Computational notebook: a helical minibinder against a glycyl-tRNA synthetase surface

The site poses a two-sided chemical problem. Its floor is a face of β-strands lined largely with greasy side chains, which favor being buried away from water. Around it run loops carrying aromatic rings, charged groups and exposed backbone, which need polar or flat partners. A binder has to cover the first without neglecting the second, and must still fold and stay soluble.

The target is annotated as glycyl-tRNA synthetase from Cyclobacteriaceae, and the sequence shown may be only one domain of it. The binder is a 65-residue chain built mainly from two helices. Structures and outcomes alike are computed, the outcomes from the predicted quality of the interface; nothing here has been measured.

Each variant is built on the parent, the best design so far, and its replacements are kept only if it is predicted to bind better. The first parent is the starting design, which the modelling cannot place on the target with any certainty, so its contacts cannot be read.

Target sequence: MTTKHIIFFCFLTMGIGLTAKAQVSVGVYKSSVFTHLGVGTDPEKKYFGEVRLFAGDWLNNYFGAEVLGQRNFSQTEWYNFSAGLMVGYHEFNEGMVGIPAFFSIKPLQANTNLSLVLEATPFVAYSSVHLRGSIGVRYFLRKE
Starting binder sequence: QPFDASGLSEEQMEELQRYSFEQQAKAFSLFFKVFKVQAKKHKNGNKDYDDEEEELFLKLLEALL

Structure prediction before any mutation:
């Protein structure tokens, strides 16, 4: 079992244990130099939120955290489009504020709680404007 | 001024970004392929579940994990 799998299982276990009675989502998202792990609310609601921790793909990585608030502007049986606000902090970028836009699809008819998420997020950090693109997988624990 | 929390040189940071960008381009391509299959499927009235669609999804998962 690799370090990536151990970290993944640890976050999954903590997410399930802390939120087993609440409806929550868990996601893993990869951008150009960072991997984000997130826990959030029901992404099928008009408004939803997510807290993410992220780091570079190295062991000597600098860490970051961000909080996202999203509004679904378009929802169908197989895709969602949402956009919102992100605020965060990272050792490289320091404080960050951005406008994340998500386009998500549900590739499995048998389980619509699983989504592929495409993200494009313009953000401001360290006196510069940047654009972050990421792709990830998100699973919503709907059982109640 | 940019911080140096990892000890990486500017050259090392550029190489890391380039490699990660190439992996992202692969993931975008796979996402687009999955999207095209899904769109065609819904255009055609949600016909048979396709083994090709599942294979593309699994490849995308492997690229992300």
């Amino acid at each position: 079992m690799t370090t990536k799998h151990i970290i993944f299982f640890c976050f999954l276990t903590m997410g399930i244990g802390l939120t087993a009675k609440a409806q929550v989502s868990v996601g893993v998202y990869k951008s150009s130099v960072f991997t984000h792990l997130g826990v959030g609310t029901d992404p099928e609601k008009k408004y939803f939120g997510e807290v993410r921790l992220f780091a570079g793909d190295w062991l000597n990585n600098y860490f970051g955290a961000e909080v996202l608030g999203q509004r679904n502007f378009s929802q169908t049986e197989w895709y969602n489009f949402s956009a919102g606000l992100m605020v965060g902090y990272h050792e490289f970028n320091e404080g960050m504020v951005g406008i994340p836009a998500f386009f998500s699809i549900k590739p499995l008819q048998a389980n619509t709680n699983l989504s592929l998420v495409l993200e494009a997020t313009p953000f401001v950090a360290y006196s510069s404007v940047h654009l972050r693109g990421s792709i990830g997988v998100r699973y919503f624990l709907r059982k109640e | 001024q940019p911080f140096d929390a990892s000890g990486l040189s500017e050259e090392q940071m550029e190489e890391l970004q380039r490699y990660s960008f190439e992996q992202q381009a692969k993931a975008f391509s796979l996402f687009f392929k999955v999207f095209k299959v899904q769109a065609k499927k819904h255009k055609n009235g949600n016909k048979d579940y396709d083994d090709e669609e599942e294979e593309l999804f699994l490849k995308l998962l492997e690229a992300l994990l």

Variant 1. Logged: His42→Tyr. Predicted affinity for the target is maintained, and the parent stays as it was. Residue 42 lies on the binder's first helix. The replacement exchanges a small, partly polar ring for a larger one with a hydroxyl group. Neither version is placed reliably on the target, so no contact explains the result.

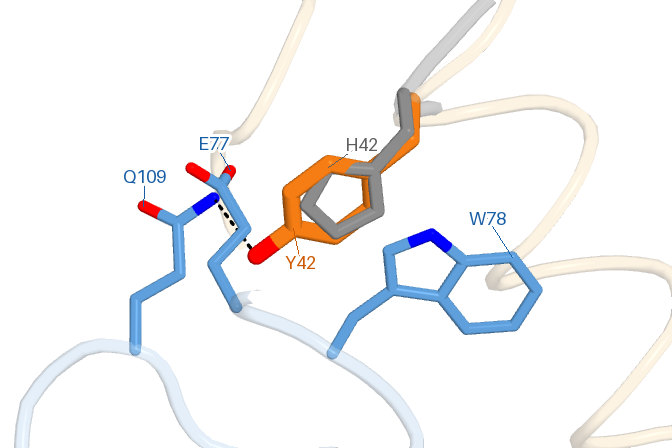
His42→Tyr on the binder, with the old side chain in gray, the new one in orange, and the target's Glu77, Trp78 and Gln109 in blue. These views use one predicted model apiece and draw its polar contacts as dashes; some don't hold up in repeat predictions, and the text doesn't count them.

Variant 2. With Gln38→Thr and His42→Tyr in place, the target is predicted to be engaged about as well as by the parent, which is retained. Both residues are on the binder's first helix. Threonine is shorter than glutamine and gives up its amide, but without a trustworthy placement there is no way to tell what that amide was doing.

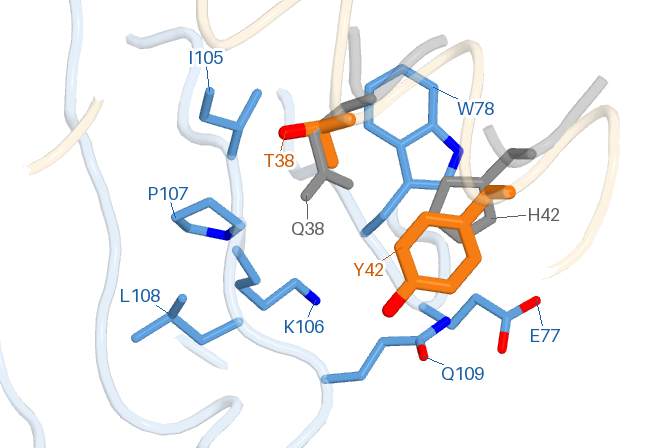
Gln38→Thr and His42→Tyr on the binder, near the target's Glu77, Trp78, Ile105, Lys106, Pro107, Leu108 and Gln109.

Variant 3. If Phe31→Met is made, binding to the target is likely to be poorer, so the parent keeps its phenylalanine. Residue 31 is in the middle of the binder's first helix. Methionine is also greasy, but it is flexible and has no ring. The loss may mean that an aromatic side chain is preferred here, though the uncertain placement leaves no contacts to support the idea.

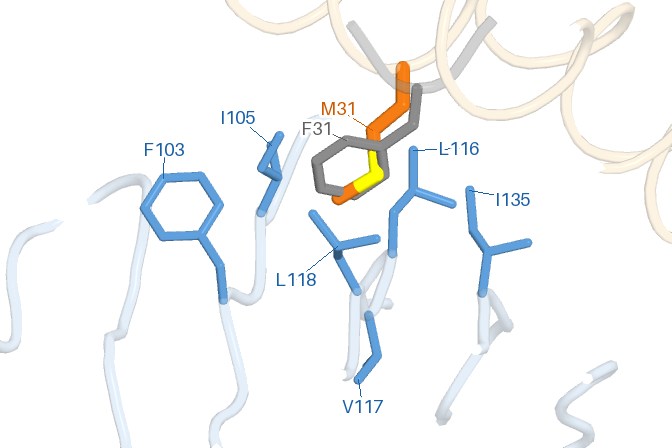
Phe31→Met on the binder, near the target's Phe103, Ile105, Leu116, Val117, Leu118 and Ile135.

Variant 4. Following Leu8→Val and Ala39→Phe, the binder–target complex shows unchanged binding by prediction, and neither replacement is carried forward. Residue 8 is in the binder's leading loop and loses a little bulk; residue 39, on the first helix, gains a whole ring. With no dependable placement for either design, the contacts cannot say whether the two changes are harmless or offset each other.

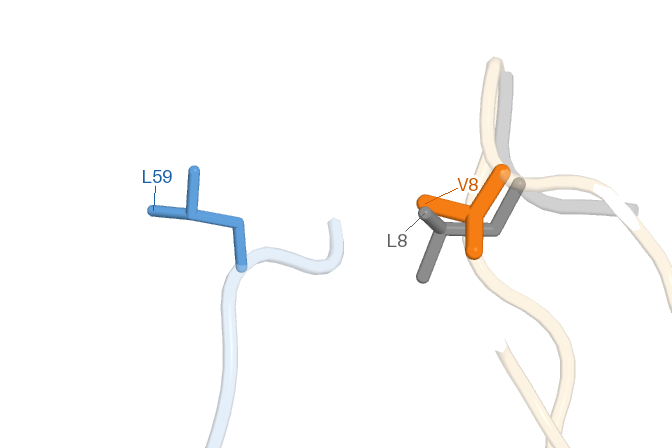
Leu8→Val on the binder, near the target's Leu59, with the old binder laid onto the new pose.

Variant 5. There is reason to expect that Phe21→Gln together with Phe57→Thr makes binding to the target stronger; the pair is kept and defines the new parent. Residue 21 is on the binder's first helix, residue 57 on its second. The complex can now be placed with confidence: Thr57 rests against the target's Leu116, while Gln21 has no lasting contact. Removing two large greasy rings may suit positions that are not deeply buried, but the pair does not show which replacement matters.

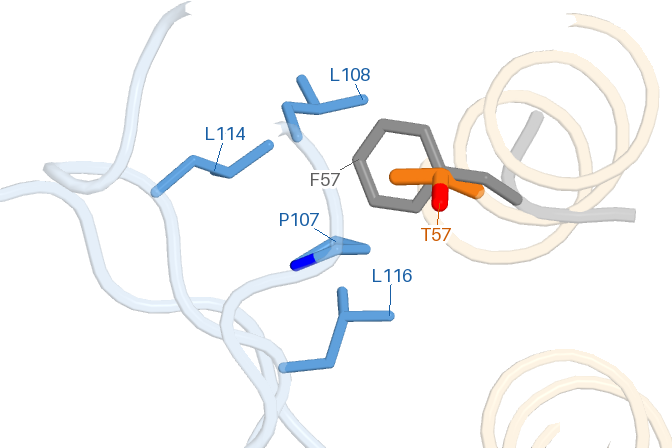
Phe57→Thr on the binder, near the target's Pro107, Leu108, Leu114 and Leu116.

Variant 6. Logged: Ala39→Ser and Leu61→Asn. Predicted affinity for the target is much worse, and the parent is unchanged. In the parent, Ala39 on the first helix only grazes the target's Trp78, whereas Leu61 on the second helix is packed against the target's Val137. In the variant the confident placement is gone. Putting a polar amide where a greasy side chain met valine is a plausible cause, although the two replacements were not separated.

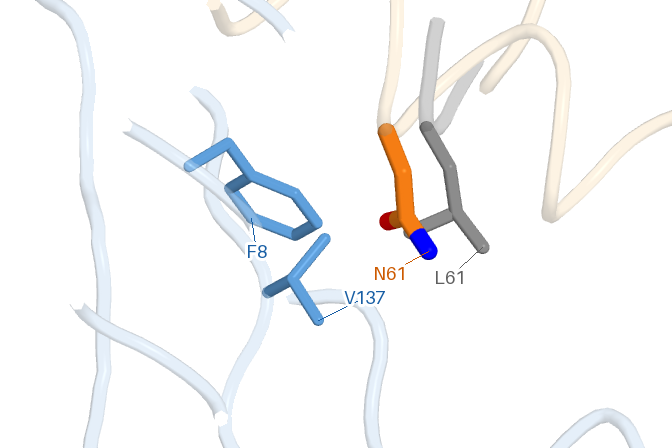
Leu61→Asn on the binder, near the target's Phe8 and Val137.

Variant 7. With His42→Tyr in place, the target is predicted to be engaged better than by the parent, and Tyr42 is carried forward. His42 had lain against the target's Glu77 and Trp78 and hydrogen-bonded to Glu77. Tyr42 keeps both packing contacts but exchanges that hydrogen bond for one to the target's Gln109, and the binder's Ala39 now packs on Trp78 as well. The larger aromatic ring probably suits the neighboring tryptophan. The same replacement made no difference in the starting design, where the placement was uncertain.

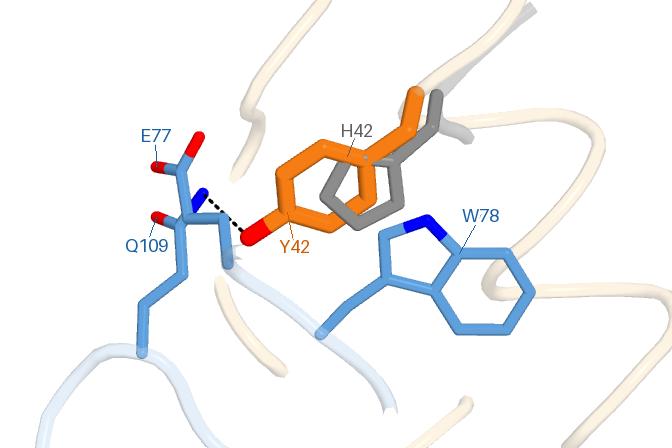
His42→Tyr on the binder, near the target's Glu77, Trp78 and Gln109.

Variant 8. If Phe28→Tyr is made, binding to the target is likely to be better, and Tyr28 joins the parent. This residue of the first helix packs on the target's Leu118 and Ile135 both before and after. Elsewhere, the binder's Gln24 moves its packing from the target's Ser31 to Lys30, and Leu64 loses Val137. These contacts do not account for the gain. One possibility is that tyrosine keeps the useful ring while its hydroxyl tolerates water better.

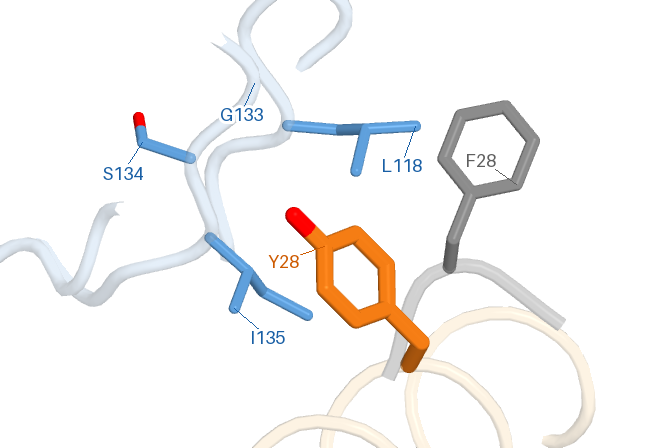
Phe28→Tyr on the binder, near the target's Leu118, Gly133, Ser134 and Ile135.

Variant 9. Following Ala27→Val and Asp50→Gln, the binder–target complex shows severely impaired binding by prediction, so both are dropped. Residue 27, on the first helix, still packs on the target's Ile135. Asp50, in the loop between the helices, had packed on the target's Leu108 and Gln109 and hydrogen-bonded to the backbone of Gln109 and Ala110; Gln50 holds none of this. Met13 also leaves the target's Trp58, and Gln24 loses Lys30 and its hydrogen bond to the backbone of Ser32. The lost contacts fit the drop, but they cannot be assigned to one replacement.

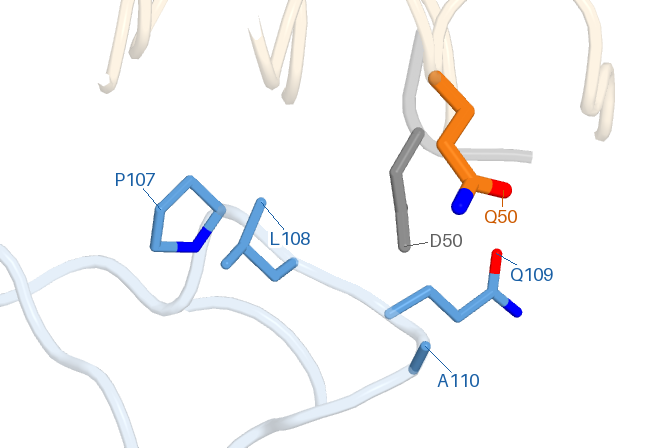
Asp50→Gln on the binder, near the target's Pro107, Leu108, Gln109 and Ala110.

Variant 10. There is reason to expect that Met13→Leu with Phe31→Pro makes binding to the target far weaker, and the parent stands. In the parent, Met13 packs on the target's Trp58. Phe31 covers a broad greasy patch: Phe103, Ile105, Leu116, Val117, Leu118 and Ile135. The variant has no reliable placement. Proline removes the ring and is poorly tolerated inside a helix, so it is the likelier culprit, though the pair leaves this unproven.

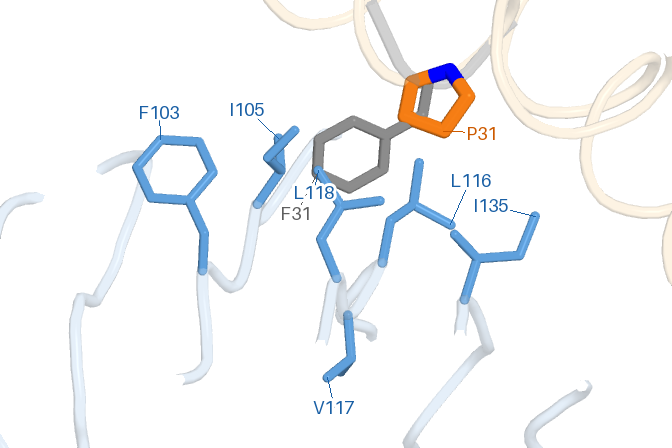
Phe31→Pro on the binder, near the target's Phe103, Ile105, Leu116, Val117, Leu118 and Ile135.

Variant 11. Logged: Gln24→Arg and Phe35→Leu. Predicted affinity for the target is improved, and both replacements enter the parent. Gln24 had packed on the target's Lys30 and Ser32 and hydrogen-bonded to the backbone of Ser32. Arg24 keeps these, adds hydrogen bonds to the backbone of Ser31 and Phe34, and forms a salt bridge with Asp57. Leu35 packs on Trp78, Phe103 and Ile105, just as Phe35 did. The positive charge facing Asp57 is a likely source of the gain, but the effect of Leu35 is not isolated.

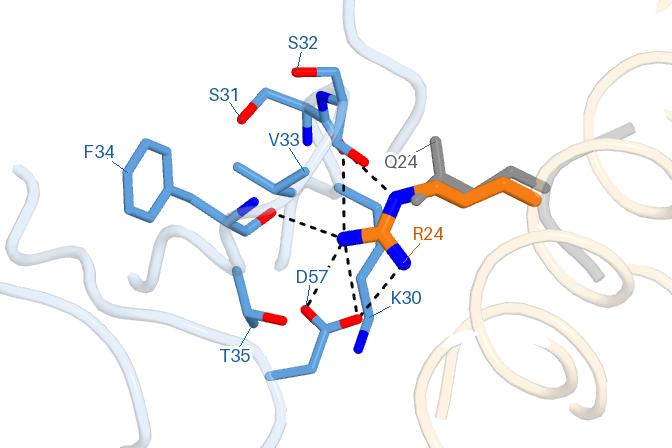
Gln24→Arg on the binder, near the target's Lys30, Ser31, Ser32, Val33, Phe34, Thr35 and Asp57.

Variant 12. With Ala5→Val and Thr57→Phe in place, the target is predicted to be engaged far worse than by the parent, which is kept. Ala5, in the leading loop, had only a faint contact with the target's Leu59, and Val5 has none that lasts. Thr57 packed on the target's Pro107; Phe57 adds Leu114 and Leu116. Yet Met13 leaves Trp58, Val34 leaves Leu116, and Gln21 loses its hydrogen bond to the backbone of Ser32. The bulky ring may gain local contact at the expense of the wider fit, but Val5 is a confounder.

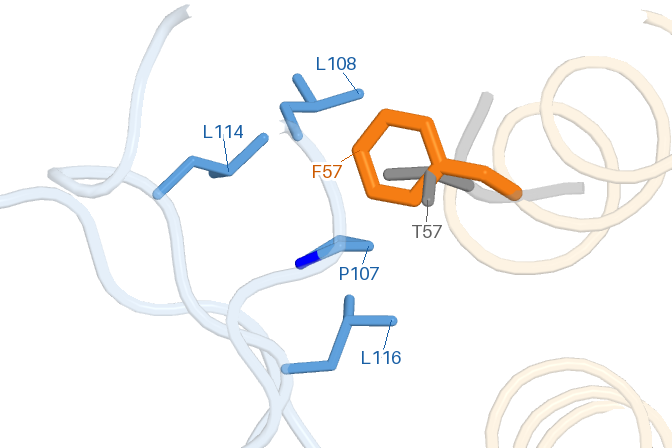
Thr57→Phe on the binder, near the target's Pro107, Leu108, Leu114 and Leu116.

Variant 13. If Tyr19→Phe and Glu53→Leu are made, binding to the target is likely to be poorer, and neither is adopted. Residue 19, on the first helix, has no steady contact in either form. Residue 53, on the second, goes from a marginal touch on the target's Pro107 to equally marginal ones on Pro107 and Leu108. Meanwhile Gln21 and Arg24 each lose a hydrogen bond to the target's backbone, at Ser32 and Phe34. Why these distant bonds go is not clear from the contacts.

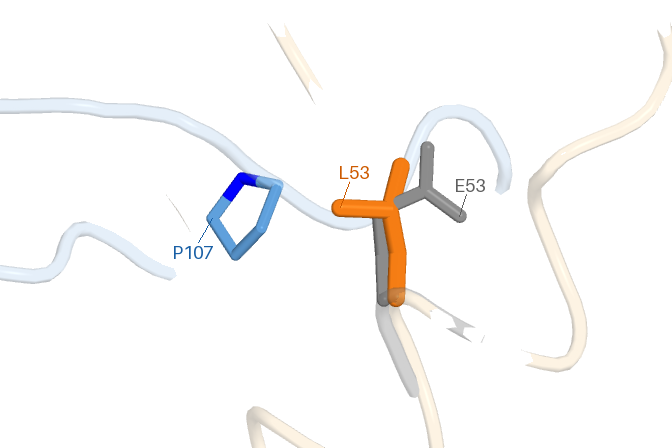
Glu53→Leu on the binder, near the target's Pro107.

Variant 14. Following Thr57→Phe alone, the binder–target complex shows severely impaired binding by prediction, and Thr57 stays in the parent. Phe57 again packs on the target's Pro107, Leu114 and Leu116, more than threonine reaches. In exchange, Met13 loses Trp58, Phe31 loses Val117 and Leu64 loses Val137. With no second replacement to share the blame, the large ring itself appears harmful here, probably because its size disturbs contacts across the rest of the interface.

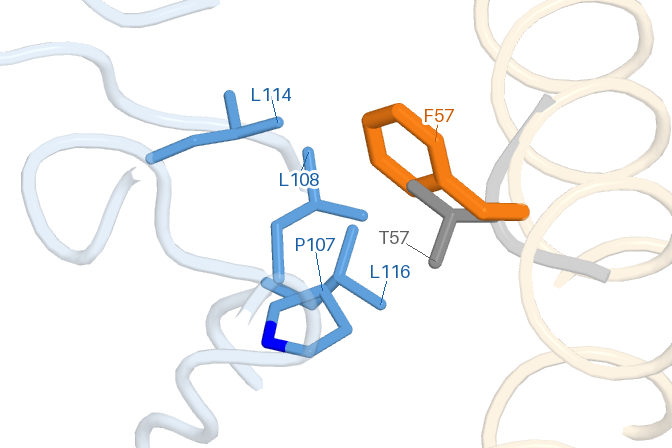
Thr57→Phe on the binder, near the target's Pro107, Leu108, Leu114 and Leu116.

Variant 15. There is reason to expect that Leu56→Val makes binding to the target weaker, so leucine is retained. Residue 56 is on the binder's second helix and has no steady contact with the target in either form. The interface therefore does not explain the loss. Valine is smaller, and may fill space less well within the binder itself.

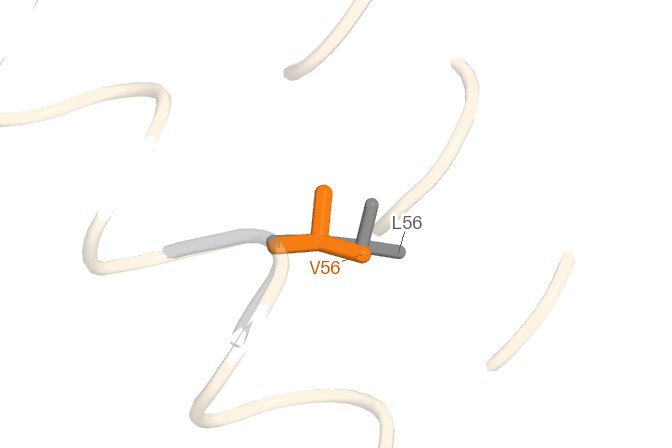
Leu56→Val on the binder, with no target residue close enough to be drawn.

Variant 16. Logged: Phe3→Tyr and Gln17→Met. Predicted affinity for the target is maintained, and the parent is not updated. Phe3, in the leading loop, had slight contact with the target's Leu59 and Asn60; Gln17, on the first helix, had the same with Trp58 and Asn60. Both contacts disappear in the variant. Such weak contacts probably contributed little.

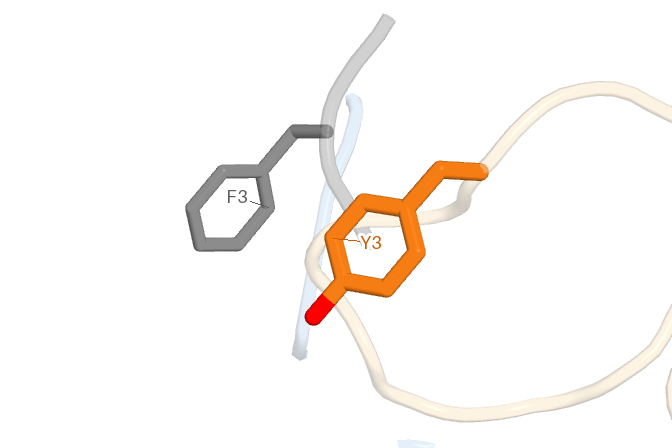
Phe3→Tyr on the binder, with the old binder laid onto the new pose and no target residue close enough to be drawn.

Variant 17. With Gln21→Glu and Gln38→Ser in place, the target is predicted to be engaged worse than by the parent, which keeps both glutamines. Gln21 had hydrogen-bonded to the backbone of the target's Ser32; Glu21 makes no steady contact. Gln38 had packed on Trp78 and Pro107 and hydrogen-bonded to the backbone of Lys106 and Pro107; Ser38 retains only Trp78. The binder's Lys47 also loses its salt bridge with Glu77. Serine is probably too short to replace glutamine's reach, but the share of each replacement is unknown.

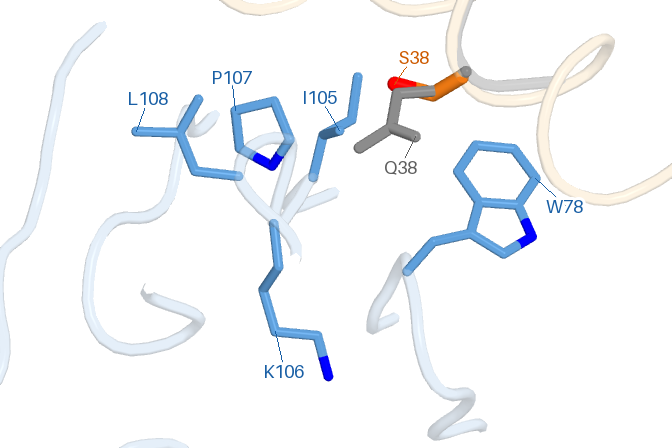
Gln38→Ser on the binder, near the target's Trp78, Ile105, Lys106, Pro107 and Leu108.

Variant 18. If Asp50→Gly is made, binding to the target is likely to be comparable, and the parent is left alone. In this parent Asp50 no longer has a steady contact, and Gly50 has none either. Small shifts elsewhere go both ways: Tyr28 gains Ser134 and Val34 gains Ile105, while Phe31 loses Val117 and Gln38 loses its hydrogen bond to the backbone of Pro107. The loop seems to tolerate losing this charge.

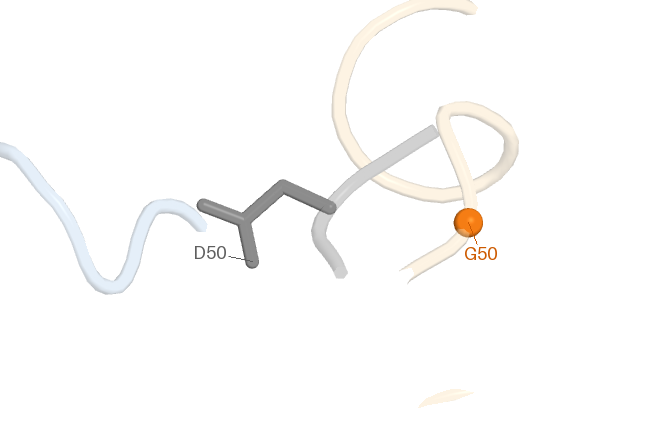
Asp50→Gly on the binder, with the old binder laid onto the new pose and no target residue close enough to be drawn.

The best design overall is the parent established by variant 11. It carries Phe21→Gln, Gln24→Arg, Phe28→Tyr, Phe35→Leu, His42→Tyr and Phe57→Thr, and is predicted to bind far better than the starting design, with a confidently modelled interface.

Final binder sequence: QPFDASGLSEEQMEELQRYSQEQRAKAYSLFFKVLKVQAKKYKNGNKDYDDEEEELTLKLLEALL

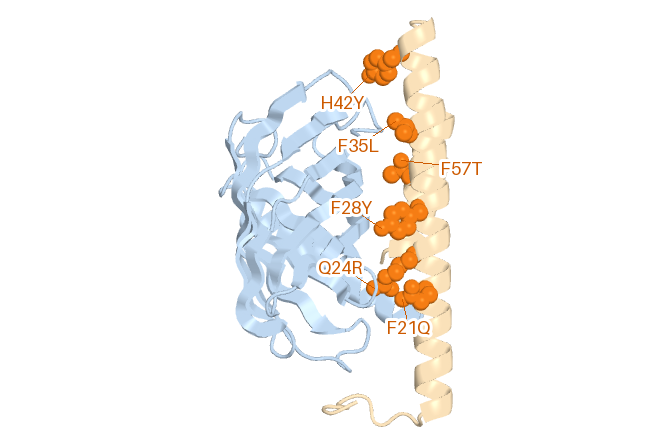
The whole final complex, with the target in pale blue, the binder in pale orange, and the side chains that differ from the start shown as orange spheres.

What this target wants from a binder, as far as the predictions favor anything, is a greasy center with a polar, aromatic rim. At the center, position 31 calls for phenylalanine over the strand residues Phe103, Ile105, Leu116, Val117, Leu118 and Ile135; methionine is predicted to be worse, and proline came with a collapse in a paired variant. Tyrosine serves position 28, against Leu118 and Ile135. Leucine works at 35, though its benefit over phenylalanine is untested alone. Leucine at 61 meets Val137, and a polar replacement there looks risky.

At the rim, position 24 favors a long, positively charged side chain that can reach Asp57 and the nearby backbone, with the caveat that arginine arrived alongside Leu35. Position 42 favors tyrosine beside Glu77 and Trp78. Glutamines at 21 and 38 supply hydrogen bonds to the target's backbone, and losing both together is predicted to hurt.

Position 57 needs something small such as threonine: phenylalanine makes more local contacts, yet binding is predicted to fall sharply. Leu56 is best left alone even though it does not touch the target. Position 50 accepts glycine in the final parent, so the earlier failure with glutamine there, paired with Val27, remains unresolved. The broader caution is to avoid polar groups in the greasy center, helix-breaking residues in the first helix, and bulk added merely to gain contacts.